Engineer: The target is a DUF3253 domain-containing protein from Sphingomonadales: MISANDAINELLGKRGPGKTMCPSEAAKRLTGPDGDWRENMGLVHRAVDEMFEAGTITLSWKGKRKEQRRGAYRIARR

The starting nanobody, numbered sequentially along its chain, is: QVQLVESGGGLVQAGGSLRLSCAASGRGITLLAMGWFRQAPGKERDIVAAIVMRNGNTYYADSVKGRFTISRDNAKNTVYLQMNSLKPEDTAVYYCNARYRYYGGPLIGDSWGQGTQVTVSS

A model of the two together, with the target as the first chain:
Amino acid sequence: MISANDAINELLGKRGPGKTMCPSEAAKRLTGPDGDWRENMGLVHRAVDEMFEAGTITLSWKGKRKEQRRGAYRIARR
Amino acid sequence: QVQLVESGGGLVQAGGSLRLSCAASGRGITLLAMGWFRQAPGKERDIVAAIVMRNGNTYYADSVKGRFTISRDNAKNTVYLQMNSLKPEDTAVYYCNARYRYYGGPLIGDSWGQGTQVTVSS
């Protein structure tokens, strides 16, 4: 199984520059079609926190940049 | 506010090497991460490499893996980018970035260097 970091980077790579993704997409990628992807949301959120602190991604919601992961968010490559 | 001083850019032939440096300074802050981004004419600024200051974990763009190495000197608050096997497509302005937190605060700030030109001729 790939890491949450790897799942996020894979999906952002497929999406291309300037595009965003939902964290649930990474959870679903980790889980596959038959599992409960919600169980992997914690892993995804932890990876997002690490990547945001490292400065490799940005967070937004409804087109507005976020400076912390609180509430709903989308992920983009920085 | 964190101040960044970049150095090490220049003109080099394809296959050559350059080493970039970036020193960070500021009061009342903890450095979280430092890294390098680059911007070629007509393109967006893209991440090249980053390093977490606390533990040394590194991140690289796929286009530079195996050729570039980021490293840190925590005593000097400095990061280095060793760029080997340079290609014409590496030509860009390289910007140093620092991520930091003020003491006692939860917010993460950013500072950017002025940029240093790297030109790789064929």

Analyst: However plausible they seem, all structures and binding effects here are computed, not measured.

Engineer: Does R99V in the binder's CDR3 weaken binding?

Analyst: Yes, it's predicted to. Arg99 hydrogen-bonds to the backbone of target Phe52 and Glu53 and rests against Gly55. Valine removes a like charge near target Arg78, but its side chain can't make those bonds, and the variant has no reliable placement. The starting design remains our template.

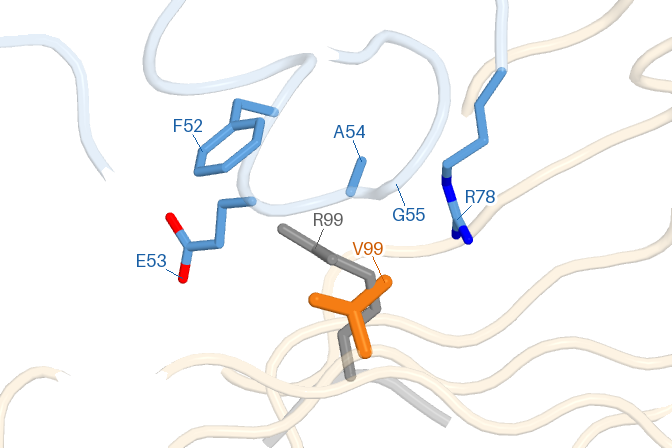
R99V beside target Phe52, Glu53, Gly55 and Arg78, with the old side chain gray, the new one orange and target residues blue. These views use one predicted model apiece and draw its polar contacts as dashes; some don't hold up in repeat predictions, and the text doesn't count them.

Engineer: What's the verdict on L32Y in CDR1, with R99I and D110N in CDR3?

Analyst: Unfavourable, with weaker predicted binding. In the template, Leu32 lies against target Glu53 and Asp110 forms a salt bridge with target Arg78. This candidate enlarges the first, neutralizes the second and removes Arg99's hydrogen-bonding group. Its pose is uncertain, and any of these could be responsible.

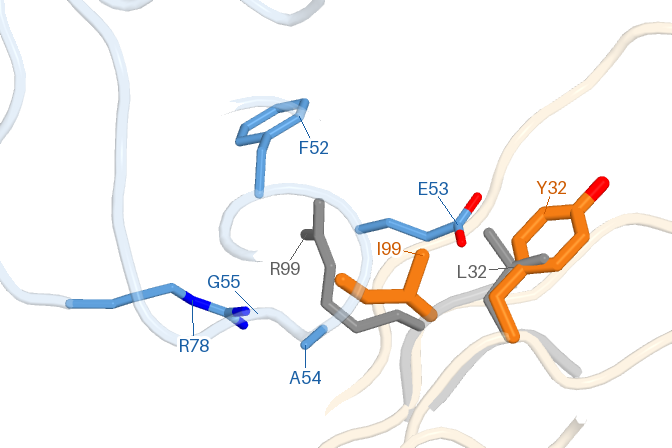
R99I and L32Y, overlaid on the template's pose, near target Phe52, Glu53 and Arg78.

Engineer: Claim: the CDR1 variant A33G is a better binder than the template. Agree or disagree?

Analyst: Agree, it's predicted to bind better. Ala33 touches target Ala54, whereas Gly33 makes a backbone-to-backbone hydrogen bond with target Glu53. Dropping the methyl probably allows a closer approach. Binder Ala50 and Val52 now meet target Ala54, and binder Arg54 meets Glu53. Binder Arg99, Arg101 and Ile108 lose contacts with Glu53, including a salt bridge. This becomes the template.

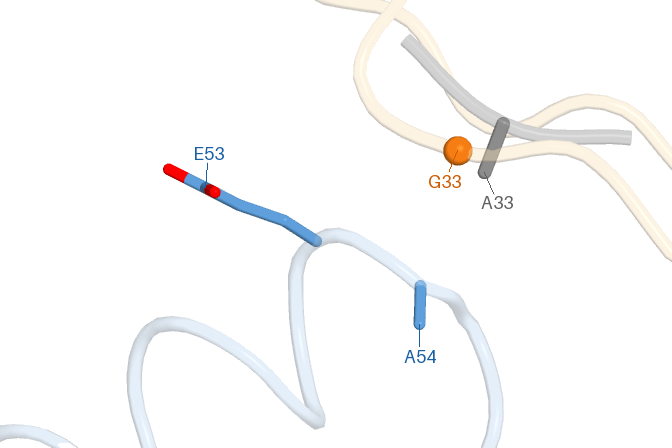
A33G with target Glu53 and Ala54.

Engineer: Does P106S in CDR3 weaken binding?

Analyst: No, modelled binding looks unaffected. Proline and serine both just graze the target's loop residues Glu67 and Gln68, so little seems to depend on the ring. We keep Pro106.

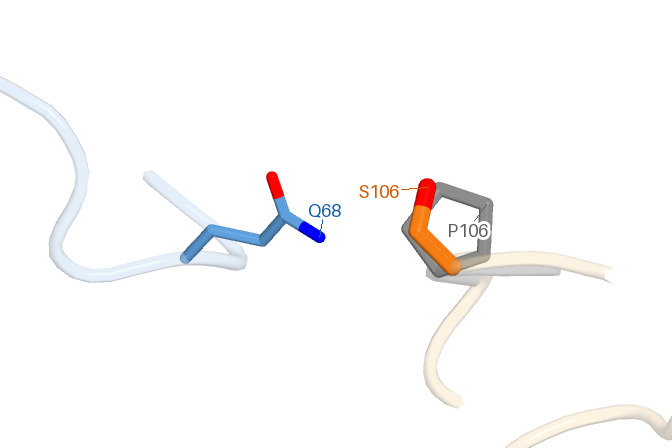
P106S near target Gln68.

Engineer: What's the verdict on R99V, now that the template has Gly33?

Analyst: Neutral. Predicted binding is about the same. Arg99 here bonds to the backbone of target Phe52 and Ile57, but sits near the positive target residues Arg65 and Arg78. Val99 simply leans on target Glu53, so relief from repulsion may offset the lost bonds. Elsewhere, binder Val52 gains contact with target Glu50, while binder Arg54 loses its packing on Glu53 and Ile108 its bond to target Glu67. The template stands.

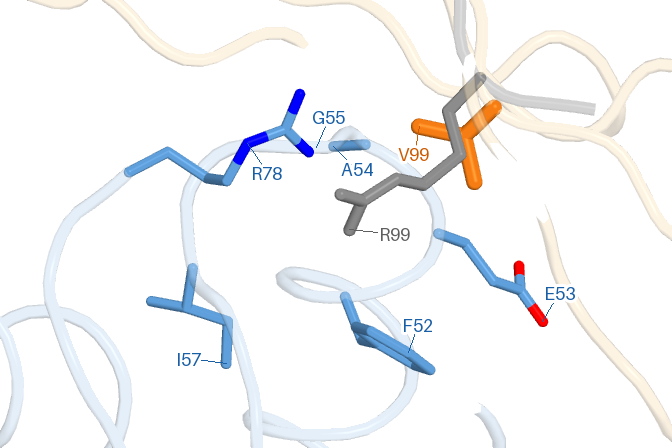
R99V among target Phe52, Glu53, Ile57 and Arg78.

Engineer: Claim: combining A50L, I51W and R54M in CDR2 beats the template. Agree or disagree?

Analyst: Disagree; it's predicted to bind far worse, with no dependable pose. Binder Ala50 fits against target Ala54, which Ile51 just brushes, so larger side chains may crowd that spot. Methionine also can't replace binder Arg54's salt bridges to Glu50 and Glu53 on the target's helix. The effects can't be separated.

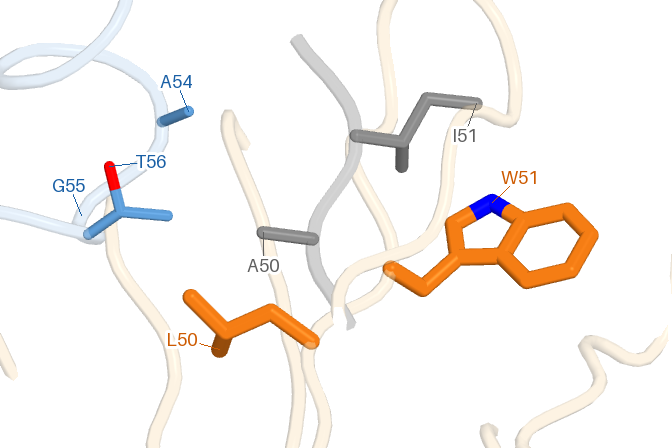
A50L and I51W near target Ala54, Gly55 and Thr56.

Engineer: Do I51E and Y59G, both in CDR2, weaken binding?

Analyst: Yes, severely, in the prediction. Tyr59 covers target Asn5, Met51, Ala54 and Thr56 and hydrogen-bonds to Glu50. Glycine offers none of that surface, and Glu51 puts a charge where the binder's fold probably prefers a hydrophobic residue. Either could explain why no convincing complex emerges.

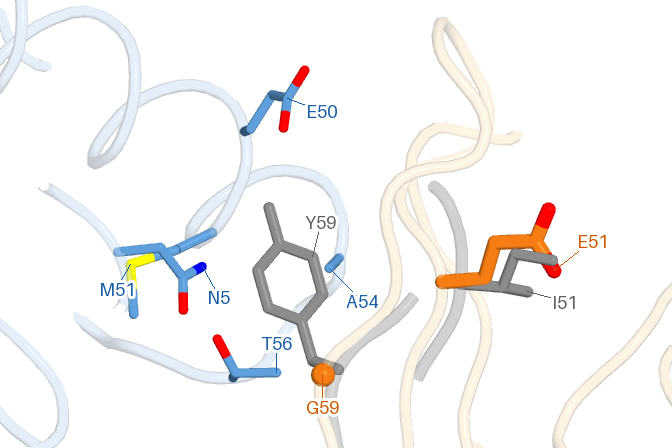
Y59G and I51E, overlaid on the template's pose, with target Asn5, Glu50, Met51, Ala54 and Thr56.

Engineer: What's the verdict on L32E plus G33L in CDR1?

Analyst: Very unfavourable: expected binding is much weaker and the pose is unresolved. Glu32 would put a negative charge where leucine meets the negative target Glu53. Leu33 would add bulk where glycine's backbone bonds to that same residue. Repulsion and crowding are both plausible.

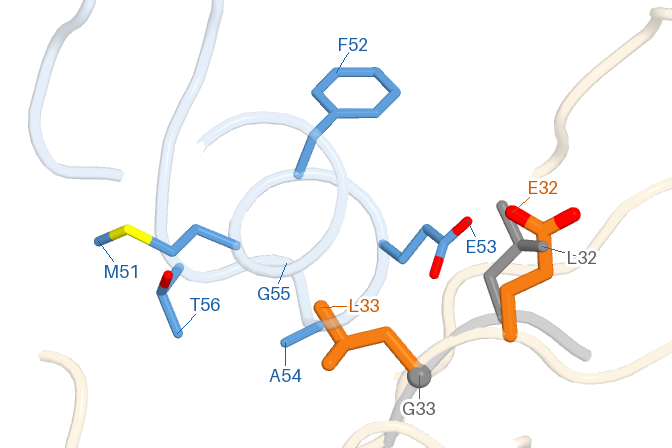
G33L and L32E, overlaid on the template's pose, near target Glu53 and Ala54.

Engineer: Claim: G33N, with N97E and I108Y in CDR3, improves on the template. Agree or disagree?

Analyst: Disagree; computed binding is far worse. Asn97 hydrogen-bonds to target Arg78, and Ile108 nestles against target Phe52 and Glu67, with a backbone bond to the latter. Glutamate might suit Arg78 by charge, but all three replacements are larger and may not fit. Without a trustworthy pose, I can't single one out.

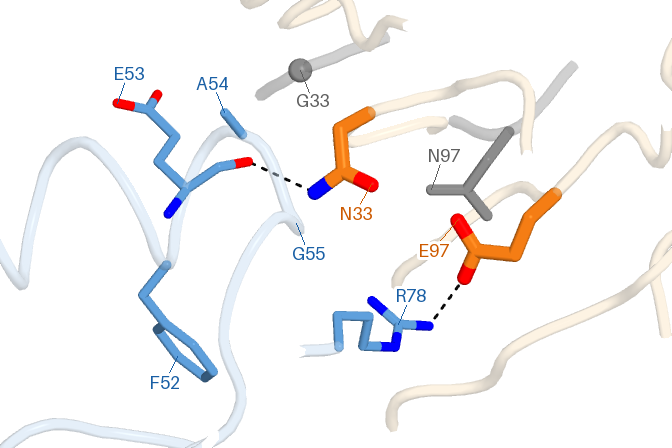
G33N and N97E near target Glu53, Ala54 and Arg78.

Engineer: Does pairing G33V with R54L weaken binding?

Analyst: Yes, the predicted loss is large, and the binder finds no clear placement. Branched valine may obstruct the backbone approach to target Glu53, while leucine gives up the salt bridges to target Glu50 and Glu53. Every replacement of Gly33 so far fares badly, though always alongside other substitutions.

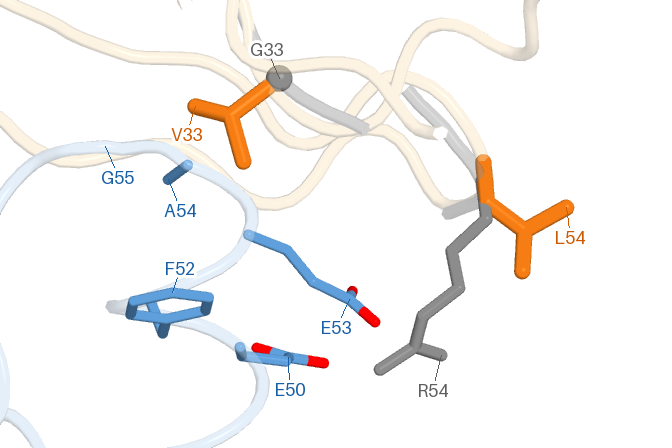
G33V and R54L, overlaid on the template's pose, with target Glu50, Glu53 and Ala54.

Engineer: What's the verdict on Y59W together with P106R?

Analyst: Favourable: predicted binding improves. Trp59 keeps an aromatic ring on target Thr56 but drops tyrosine's other contacts. Arg106 makes a backbone hydrogen bond with target Gln68, which proline only skims, although it lies near the like-charged target Arg70. Binder Arg99 gains packing on target Glu53 and loses its bond to Ile57, while binder Val52 and Arg54 lose some packing. These mixed changes don't clearly explain the gain. Both substitutions enter the template.

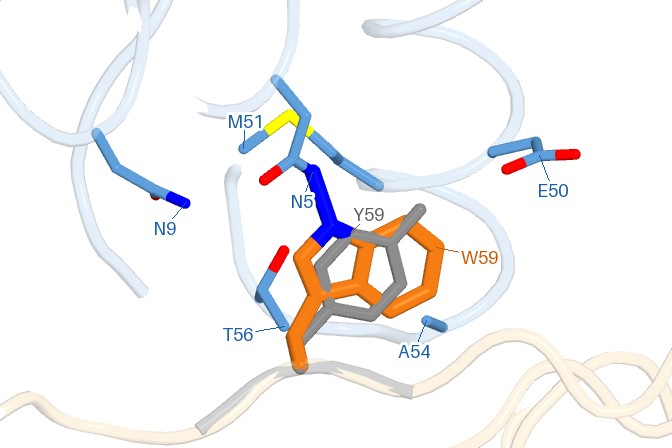
Y59W with target Asn5, Glu50, Met51, Ala54 and Thr56.

Engineer: Claim: V52N in CDR2, with R99V and R106S, binds better than this template. Agree or disagree?

Analyst: Disagree; it's modelled as worse. Asn52, like valine, only skirts the target's helix. Val99 keeps contact with target Glu53 but gives up the bond to Phe52, and Ser106 loses the bond to target Gln68. Binder Asn55 and Asn57 also stop bonding to target Glu50. The combined loss of hydrogen bonds may be the cost.

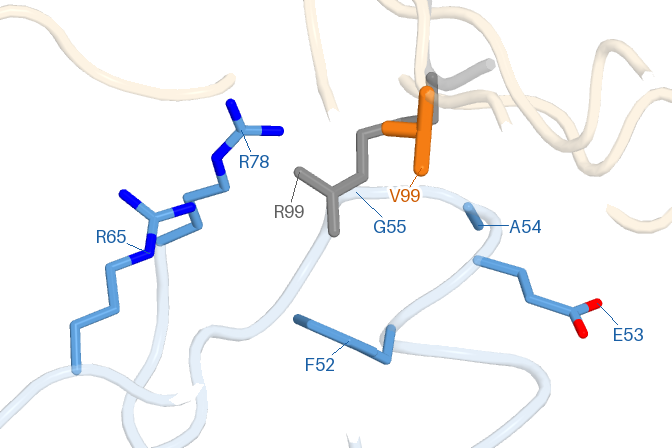
R99V among target Phe52, Glu53, Arg65 and Arg78.

Engineer: Does I51L weaken binding?

Analyst: No, predicted binding is essentially unchanged. Ile51 hardly reaches target Ala54, and leucine makes no lasting contact. A similar hydrophobic residue seems tolerated at this marginal position. The template keeps isoleucine.

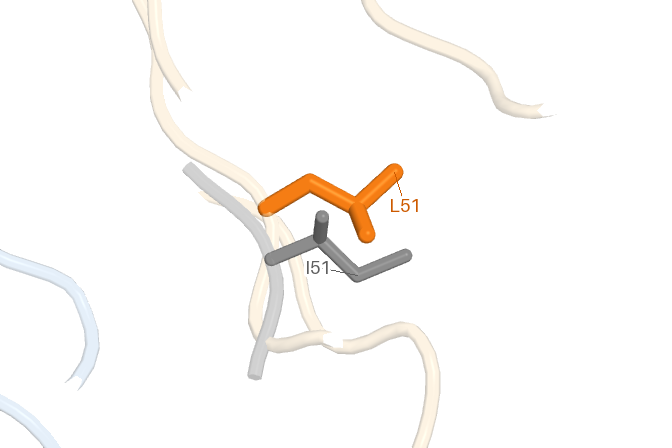
I51L, with no target residue close enough to be drawn.

Engineer: What's the verdict on V52N and R106S with G109S in CDR3?

Analyst: Favourable, with stronger predicted binding. Asn52 now hydrogen-bonds to the backbone of target Glu50, which valine's side chain can't do. Ser106 gives up the bond to target Gln68 but removes the charge near Arg70. Position 109 stays off the target as either residue. The new bond may help, yet V52N and R106S also appear in the weaker candidate containing R99V, so context evidently matters. All three carry forward.

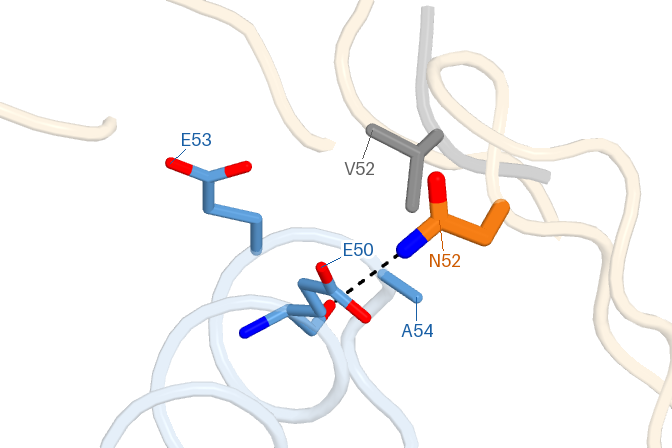
V52N beside target Glu50, Glu53 and Ala54.

Engineer: Claim: M53R in CDR2, with R99V and Y103D in CDR3, outperforms the template. Agree or disagree?

Analyst: Agree, it's expected to bind better. Binder positions 53 and 103 make no persistent contact before or after. Val99 stays against target Glu53, giving up the bond to Phe52 and the charge near Arg78. Binder Gly33 and Asn52 gain bonds to Glu53, and binder Ala50 gains packing on target Ala54. Binder Ile47 loses contact with target Arg77, and Ile108 with Glu53. The binder may sit better on the helix, but no single substitution earns the credit. This is the new template.

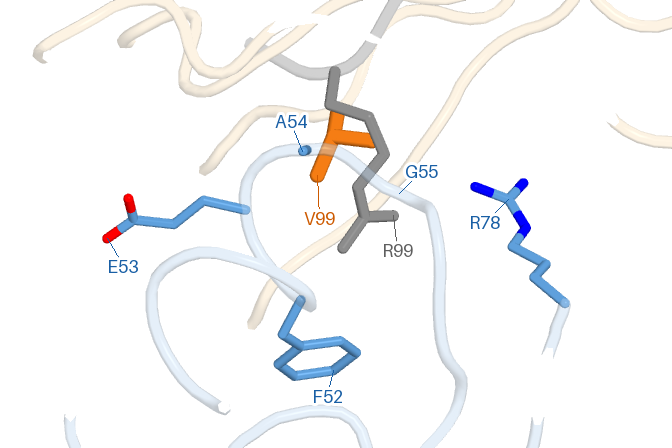
R99V with target Phe52, Glu53, Gly55 and Arg78.

Engineer: Do L32K and M34A in CDR1, with N55Y in CDR2, weaken binding?

Analyst: Yes, greatly, according to the prediction, and the pose becomes unreliable. Lysine could complement target Glu53 but replaces Leu32's snug hydrophobic contact. Met34 scarcely meets target Ala54, so shrinking it may matter more to the binder's core. Bulky tyrosine may disrupt Asn55's hydrogen bond to target Glu50. Their shares remain unclear.

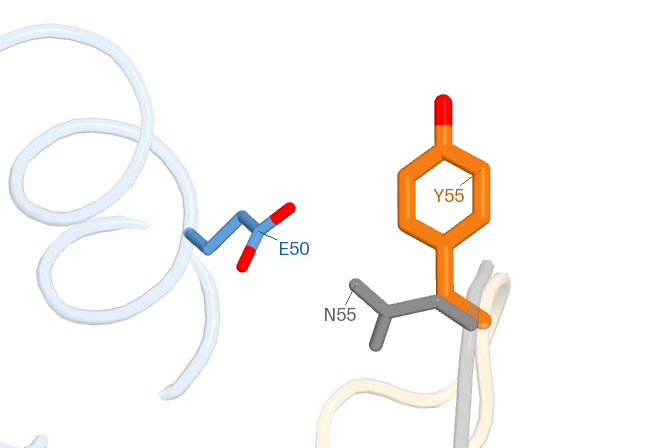
N55Y near target Glu50.

Engineer: Which design comes out best overall?

Analyst: The template carrying A33G, V52N, M53R, Y59W, R99V, Y103D, P106S and G109S relative to the start. It's predicted to bind far better than the starting design, with a confidently modelled interface: QVQLVESGGGLVQAGGSLRLSCAASGRGITLLGMGWFRQAPGKERDIVAAINRRNGNTWYADSVKGRFTISRDNAKNTVYLQMNSLKPEDTAVYYCNAVYRYDGGSLISDSWGQGTQVTVSS

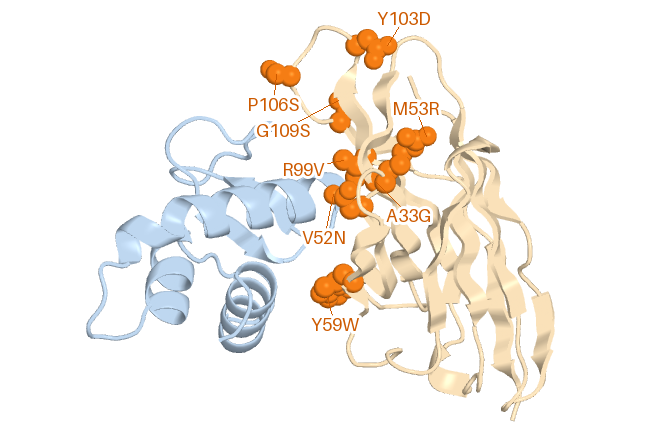
The whole final complex, with the target pale blue, the binder pale orange and side chains that differ from the start as orange spheres.

Engineer: So what does this target want from a binder?

Analyst: The predictions favour a close fit to the target's helix at Glu50, Phe52, Glu53 and Ala54. On the binder, that means glycine at 33, the only gain traced to a single substitution, and small Ala50. Asparagines at 52, 55 and 57 supply hydrogen bonds, Arg54 a salt bridge, and Leu32, Val99 and Ile108 hydrophobic packing. Valine's value at 99 depends on its surroundings.

Around that centre, aromatic Trp59 and framework Ile47 cover target Thr56. Binder Phe37, polar Asn97 and acidic Asp110 hold target Arg78, while binder Ser106, Leu107 and Ile108 engage the loop at Glu67 and Gln68.

The predictions argue against bulk at binder positions 33 and 50, charge at 32, losing the ring at 59 and removing polar partners for the target's glutamates. Those warnings come from combined substitutions, so each is tentative on its own.